Interviewer: The target is the MbcA/ParS/Xre antitoxin family protein from Pseudomonas monteilii: MRSEDLGLPLEAGEAIRLALSLFGGNELATKNWLNTPAIALSGIKPVELLVSDAGRQQVVELIWKLENGVSI

The starting nanobody, numbered sequentially along its chain, is: QVQLVESGGGSVQAGGSLRLSCVASGDISGILVMGWFRQAPGKEREGVAALNTVLLRTYYADSVKGRFTVSLDNAKNTVYLQMNSLKPEDTALYYCAAGDSPGNEDTWAKGFDYWGQGTQVTVSA

Computed backbone of the complex, before any changes:
């Protein structure tokens, strides 16, 4: 799953890889989450945040919090 | 501030069904868990059901497994509790809750920081 296949800048690539890892390598679940408004992101879709440096940092911080705060 | 507003409570006979709704509003960024708690008169508040708002993993108290279903509508910032096969012992004040510390099978009922006002569910024999 590449940033250009989602219509995102190259800089989104790391966040996309982290999201894929969060979902255990499930590309369909990952893509679905990226395109769904998220309560944890104030109701914004992750793909809408991944177009900027600030939004990318929000998504990365969220993933890091989930991976470090929860045994899922 | 996060506001949680419950609705859908009421009175039903045993065996009946109810669906509770909880709308989250305000500064909802960082909410990673939402769920339902209940408190019957003279008892401690107990966890009923919860879900991880990102991974959508769900957790249930043993007493409600197979009868209750928690779900999330992300577009509406709304969590639901579908309650089927209701029993008189389900009678309680039901609270919506939210937090930033999702748990696992052993800890899912901990780490909730925000609470609604509650909605009454009464199940008559």
């Amino acid at each position: 799953m590449r940033s250009e296949d989602l219509g995102l800048p190259l800089e989104a690539g790391e966040a996309i890889r982290l999201a894929l890892s969060l979902f255990g390598g499930n590309e369909l679940a990952t893509k679905n989450w990226l395109n769904t408004p998220a309560i944890a992101l104030s109701g914004i879709k992750p793909v809408e945040l991944l177009v900027s440096d600030a939004g990318r940092q929000q998504v990365v911080e969220l993933i890091w919090k989930l991976e470090n705060g929860v045994s899922i | 501030q996060v506001q949680l507003v419950e609705s859908g409570g009421g009175s039903v006979q045993a065996g009946g069904s109810l669906r509770l709704s909880c709308v989250a509003s305000g500064d909802i960024s960082g909410i990673l868990v939402m769920g339902w708690f209940r408190q019957a008169p003279g008892k401690e508040r107990e966890g009923v059901a919860a879900l991880n708002t990102v991974l959508l993993r769900t957790y249930y108290a043993d007493s409600v497994k197979g009868r209750f279903t928690v779900s999330l509508d992300n577009a509406k910032n709304t969590v639901y509790l579908q309650m089927n096969s209701l029993k008189p012992e389900d009678t309680a004040l039901y609270y919506c809750a939210a937090g930033d510390s999702p748990g696992n099978e052993d800890t899912w009922a901990k780490g909730f920081d925000y609470w609604g006002q509650g909605t009454q569910v009464t199940v008559s024999a």

Designer: Every structure and binding outcome here is a computed prediction rather than a measurement.

Interviewer: What does L55Y+D100W do to the nanobody?

Designer: Predicted affinity falls sharply, and no reliable binding pose emerges. In the starting design, Leu55 in CDR2 rests against the target's Leu22 and Phe23, while Asp100 in CDR3 forms a salt bridge with its Lys65. Tyrosine may fit that hydrophobic patch poorly, and tryptophan cannot supply the charge, so either could be responsible.

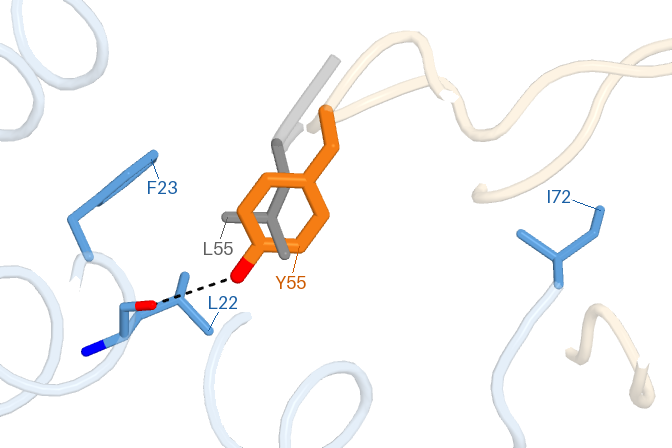
L55Y beside target Leu22, Phe23 and Ile72, with the old side chain gray, the new one orange and the target's residues blue. Each close-up shows one of several predicted models, with close polar atoms joined by dashes; the text counts only contacts that most of the models share.

Interviewer: How about I28L+L55K?

Designer: It ranks far below the starting design, with no dependable pose. Ile28 in CDR1 originally lies against target Ile39 and Ser42. Leucine is a mild change there, so I suspect the charged lysine facing target Leu22 and Phe23, though the pair cannot be separated.

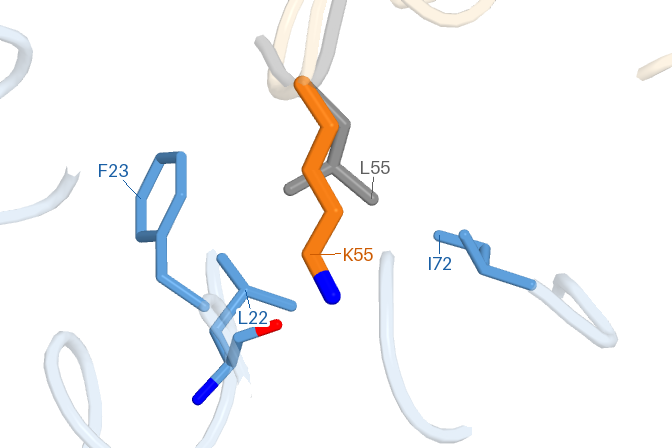
L55K, overlaid on the earlier pose, near target Leu22 and Phe23.

Interviewer: And I28V+S29H+L32E, all in CDR1?

Designer: This is expected to be a much weaker binder, and its placement is uncertain. The binder's Leu32 originally nestles among target Leu62, Lys65 and Leu66. Glutamate might suit the lysine, but burying its charge beside leucines is probably costly. The other substitutions may also contribute.

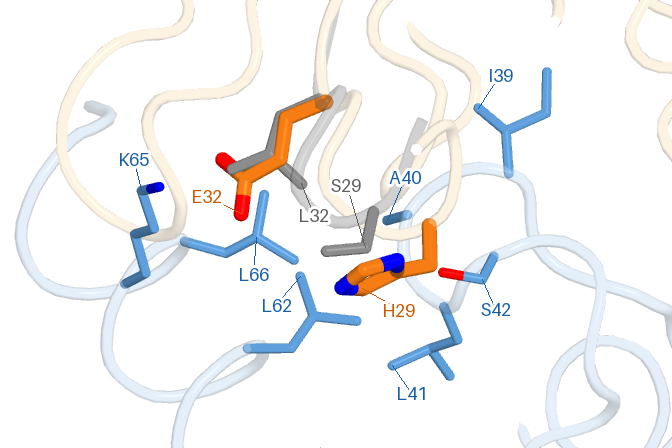
L32E and S29H, overlaid on the earlier pose, with target Ile39, Ser42, Leu62, Lys65 and Leu66.

Interviewer: What happens with S29Y alone?

Designer: Predicted affinity rises, making this the current lead. Ser29 only grazes target Ile39, Ala40 and Ser42. Tyrosine reaches target Leu41 and Gln58, packing against both and hydrogen bonding to the Gln58 backbone. A long ring with a polar tip seems to fill space that serine leaves empty.

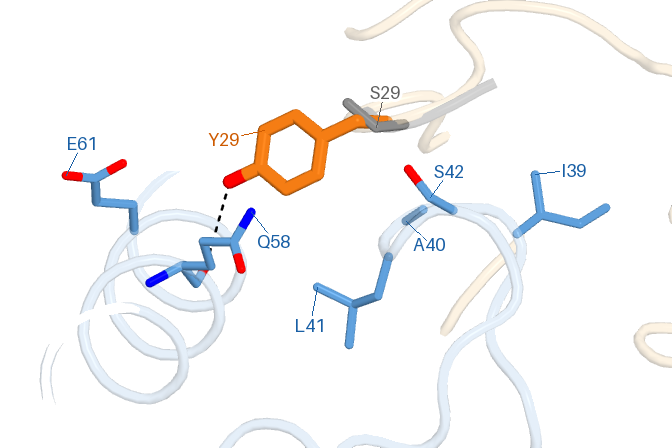
S29Y among target Leu41, Ser42 and Gln58.

Interviewer: Building on that, I28T?

Designer: It ranks higher and is carried forward. Threonine gives up isoleucine's contact with target Ser42, but still touches Ile39 and adds a hydrogen bond to its backbone. The binder's Tyr29 also gains a backbone hydrogen bond to Ser42. A smaller, polar branched residue apparently lets the loops pair more closely.

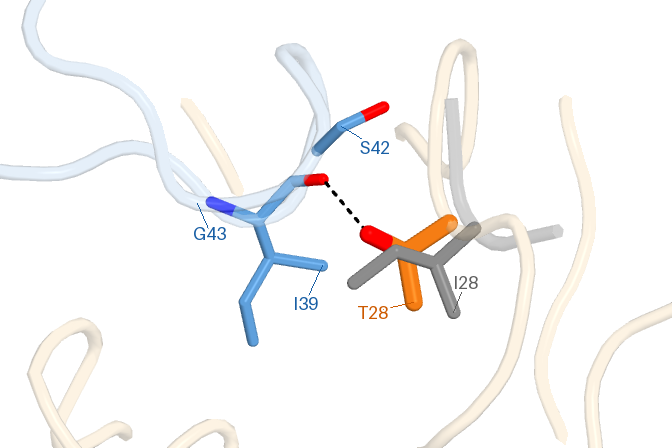
I28T next to target Ile39, Ser42 and Gly43.

Interviewer: What about D100Q?

Designer: The ranking is essentially unchanged, so the current lead stays. In that lead, Asp100 hydrogen bonds to target Ser71 instead of pairing with Lys65. Glutamine makes no lasting contact, while the binder's Asn74 picks up target Thr36. The negative charge looks dispensable here.

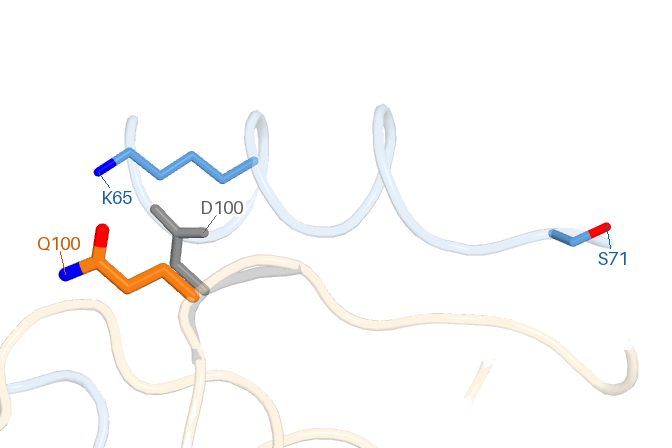
D100Q with target Lys65 and Ser71.

Interviewer: And the combination Y59L+D100Q?

Designer: This is expected to be a stronger binder, and both substitutions are kept. Tyr59 in CDR2 has no stable contact, whereas leucine meets Ile72, the target's last residue. The binder's Asn52 and Arg57 also settle against Ile72, with Asn52 hydrogen bonding to its backbone. Gln100 just brushes target Lys65. Since D100Q alone is neutral, Y59L probably drives the gain, perhaps by making room for the target's tail.

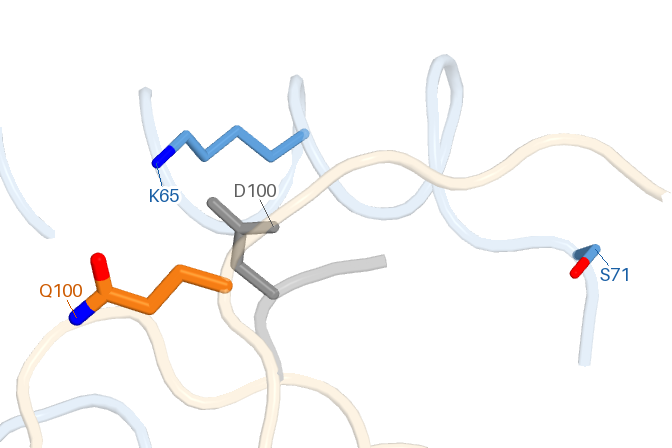
D100Q shown against target Lys65 and Ser71.

Interviewer: Where does T28S+L32Y+N104Y land?

Designer: Below the current lead in the ranking. Ser28 preserves threonine's interactions with target Ile39, and Tyr32 touches the same Leu62, Lys65, Leu66 and Val70 as leucine. Tyr104 in CDR3 gains packing and a backbone hydrogen bond at target Asn68, and the binder's Asp27 bonds to target Ser42. However, Tyr29 loses its bond to the target's Gln58 backbone. The bulkier Tyr32 may shift CDR1, but no substitution is isolated.

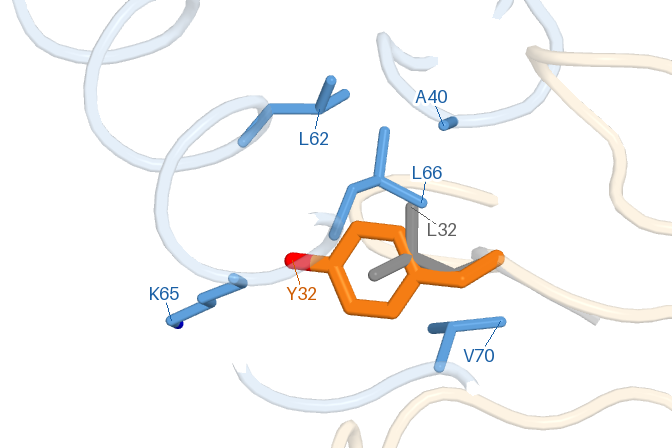
L32Y amid target Leu62, Lys65, Leu66 and Val70.

Interviewer: What comes of Y29L+L51S+V54L?

Designer: Predicted affinity drops steeply, leaving no convincing pose. Leucine at 29 cannot make tyrosine's side-chain hydrogen bond. In CDR2, Val54 sits against target Phe23, Trp33 and Leu66, where leucine may be too large, and Leu51 only skims target Ile72 but might support its own loop. Any of these could matter.

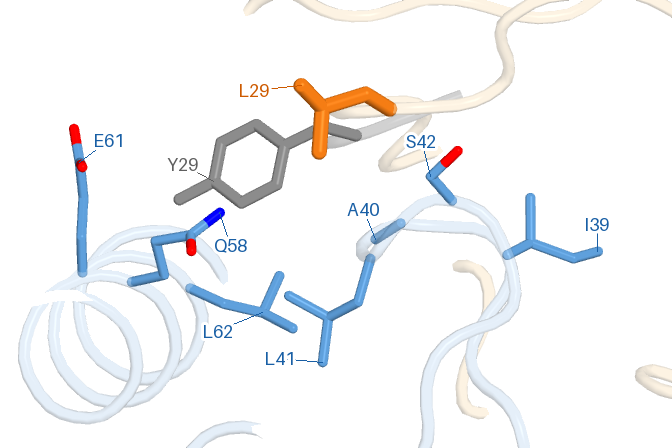
Y29L near target Leu41, Ser42 and Gln58.

Interviewer: How does G30N fare?

Designer: It is expected to be a weaker binder. Asparagine keeps glycine's backbone-to-backbone hydrogen bond with target Ala40, and adds packing and a hydrogen bond with Lys65. Yet the binder's Tyr29 again loses its bond to target Gln58. A side chain here may nudge that neighbor out of place, costing more than it adds.

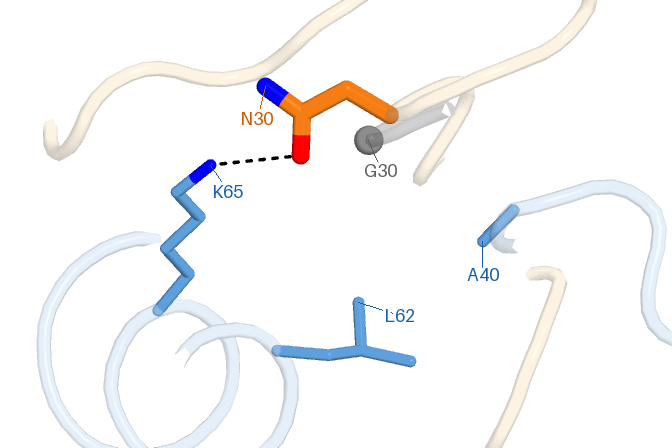
G30N with target Ala40, Leu62 and Lys65.

Interviewer: What about R57I, in CDR2?

Designer: The candidate ranks lower. Isoleucine leans on target Ile72 just as arginine does, but the binder's Asn52 loses its hydrogen bond to that residue's backbone. Arginine may help position the tail, possibly by attracting the chain's terminal carboxylate, which isoleucine cannot do.

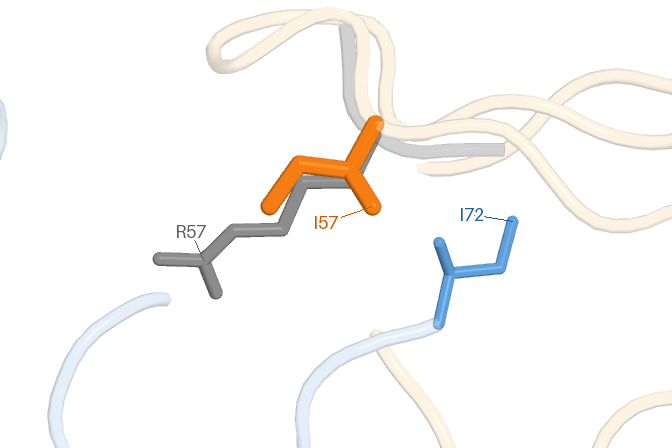
R57I beside target Ile72.

Interviewer: And I31V, in CDR1?

Designer: Predicted affinity holds about level, and the current lead stands. Either residue makes only glancing contact with target Ile39 and Ala40, so removing a methyl group changes little.

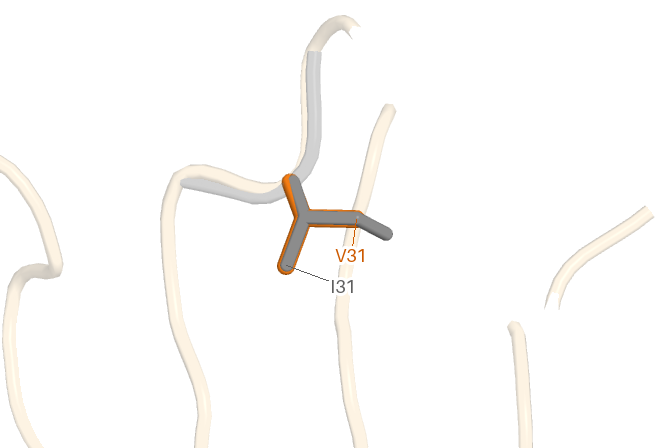
I31V, with no target residue close enough to be drawn.

Interviewer: Then I31L?

Designer: It ranks about the same and is not adopted. Leucine makes the same faint contacts, suggesting that this position tolerates similar aliphatic side chains.

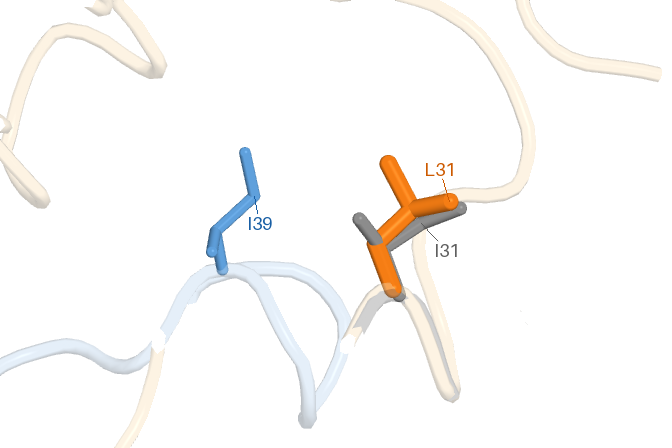
I31L near target Ile39.

Interviewer: What does L55W do by itself?

Designer: Predicted affinity falls a long way. Tryptophan still lies against target Leu22 and Phe23, so the contacts alone don't explain the loss. I infer that this patch needs leucine's size and shape as well as its hydrophobicity, which also fits the candidates carrying tyrosine or lysine there.

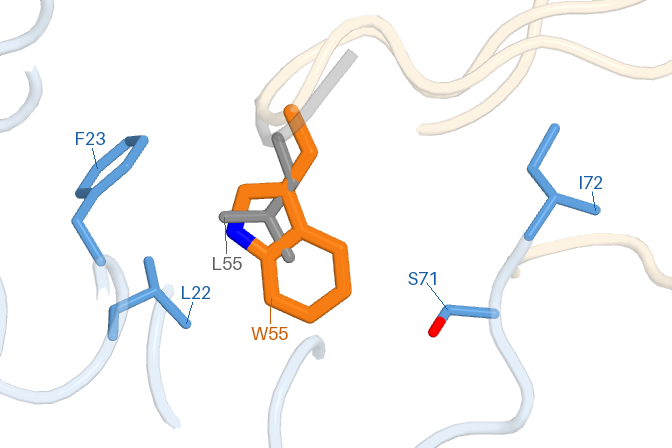
L55W with target Leu22, Phe23, Ser71 and Ile72.

Interviewer: How about Y29N+G30V+R57L?

Designer: It ranks far lower, without a trustworthy pose. Asparagine is probably too short to replace Tyr29 against target Leu41 and Gln58. Valine may strain the backbone where Gly30 bonds to target Ala40, and leucine removes Arg57's charge beside target Ile72. Their separate effects are unknown.

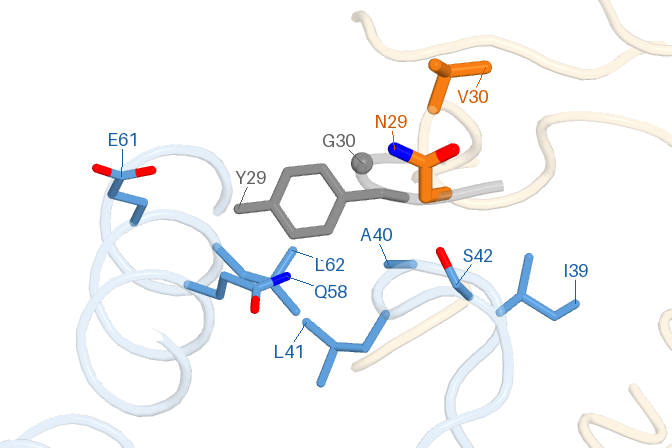
Y29N and G30V near target Ala40, Leu41 and Gln58.

Interviewer: And I31V+L32T+D106G?

Designer: Predicted affinity rises, and this becomes the current lead. Thr32 keeps target Leu66 and Val70 while letting go of Leu62 and Lys65, and the binder's Gln100 gains a backbone hydrogen bond to Lys65. In CDR3, Gly106 lightly touches target Ser71 where aspartate had no stable contact, though Pro102 loses target Gly69. Val31 remains peripheral, and I31V alone is neutral. A smaller residue at 32, a more flexible CDR3, or both may explain the gain.

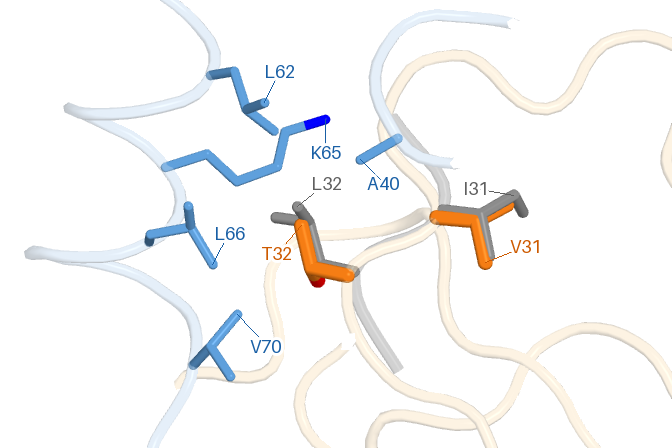
L32T and I31V with target Ala40, Lys65, Leu66 and Val70.

Interviewer: What about Y29W+L55P?

Designer: A far weaker binder is expected, and the pose is unresolved. Tryptophan lacks the hydroxyl that Tyr29 can offer the target's Gln58 backbone. Proline constrains CDR2 and probably cannot cover target Leu22 and Phe23 as Leu55 does. Either change could account for it.

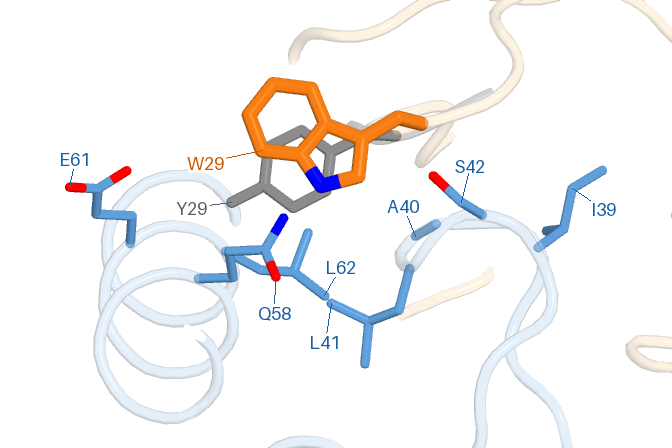
Y29W, overlaid on the earlier pose, near target Leu41, Ser42 and Gln58.

Interviewer: Which design comes out best overall?

Designer: The one carrying I28T+S29Y+I31V+L32T+Y59L+D100Q+D106G. It ranks far above the start, with a confidently predicted interface.

Its sequence is: QVQLVESGGGSVQAGGSLRLSCVASGDTYGVTVMGWFRQAPGKEREGVAALNTVLLRTLYADSVKGRFTVSLDNAKNTVYLQMNSLKPEDTALYYCAAGQSPGNEGTWAKGFDYWGQGTQVTVSA

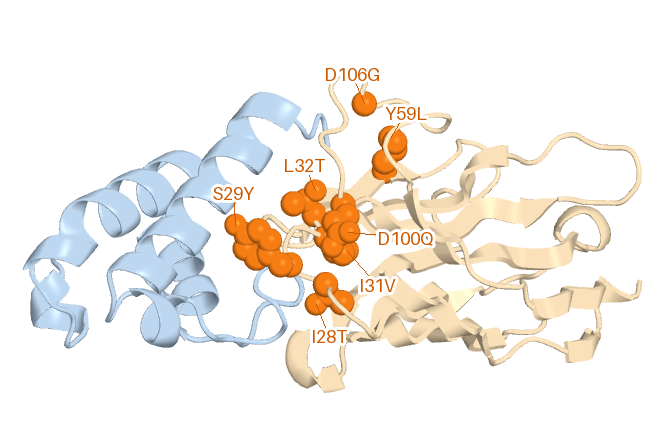
The whole final complex, with the target pale blue, the binder pale orange and side chains that differ from the start as orange spheres.

Interviewer: So what does this target want from a binder?

Designer: The predictions favor a CDR1 that hydrogen bonds along the target's loop from Ile39 to Ser42. That means a small polar threonine at binder position 28, tyrosine at 29 reaching target Leu41 and Gln58, and glycine at 30 against target Ala40. Position 31 accepts valine, leucine or isoleucine. Threonine at 32 suits target Leu66 and Val70, although it appears only alongside other substitutions.

In CDR2, they favor compact hydrophobic residues, with Val54 on target Phe23, Trp33 and Leu66, and Leu55 on Leu22 and Phe23. The binder's Asn52 and Arg57 hold the target's terminal Ile72, apparently helped by leucine at 59. Framework Asn74 and Asn77 add support around target Pro37 and Ile39, and position 100 can meet target Lys65 through its backbone without needing a charge.

They argue against tryptophan at binder position 55, asparagine at 30 and isoleucine at 57. With less certainty, they also discourage other replacements of Leu55 or Tyr29, and acidic or bulky residues at 32. Extra contacts appear not to pay when they cost the hydrogen bond from the binder's Tyr29 to the target's Gln58.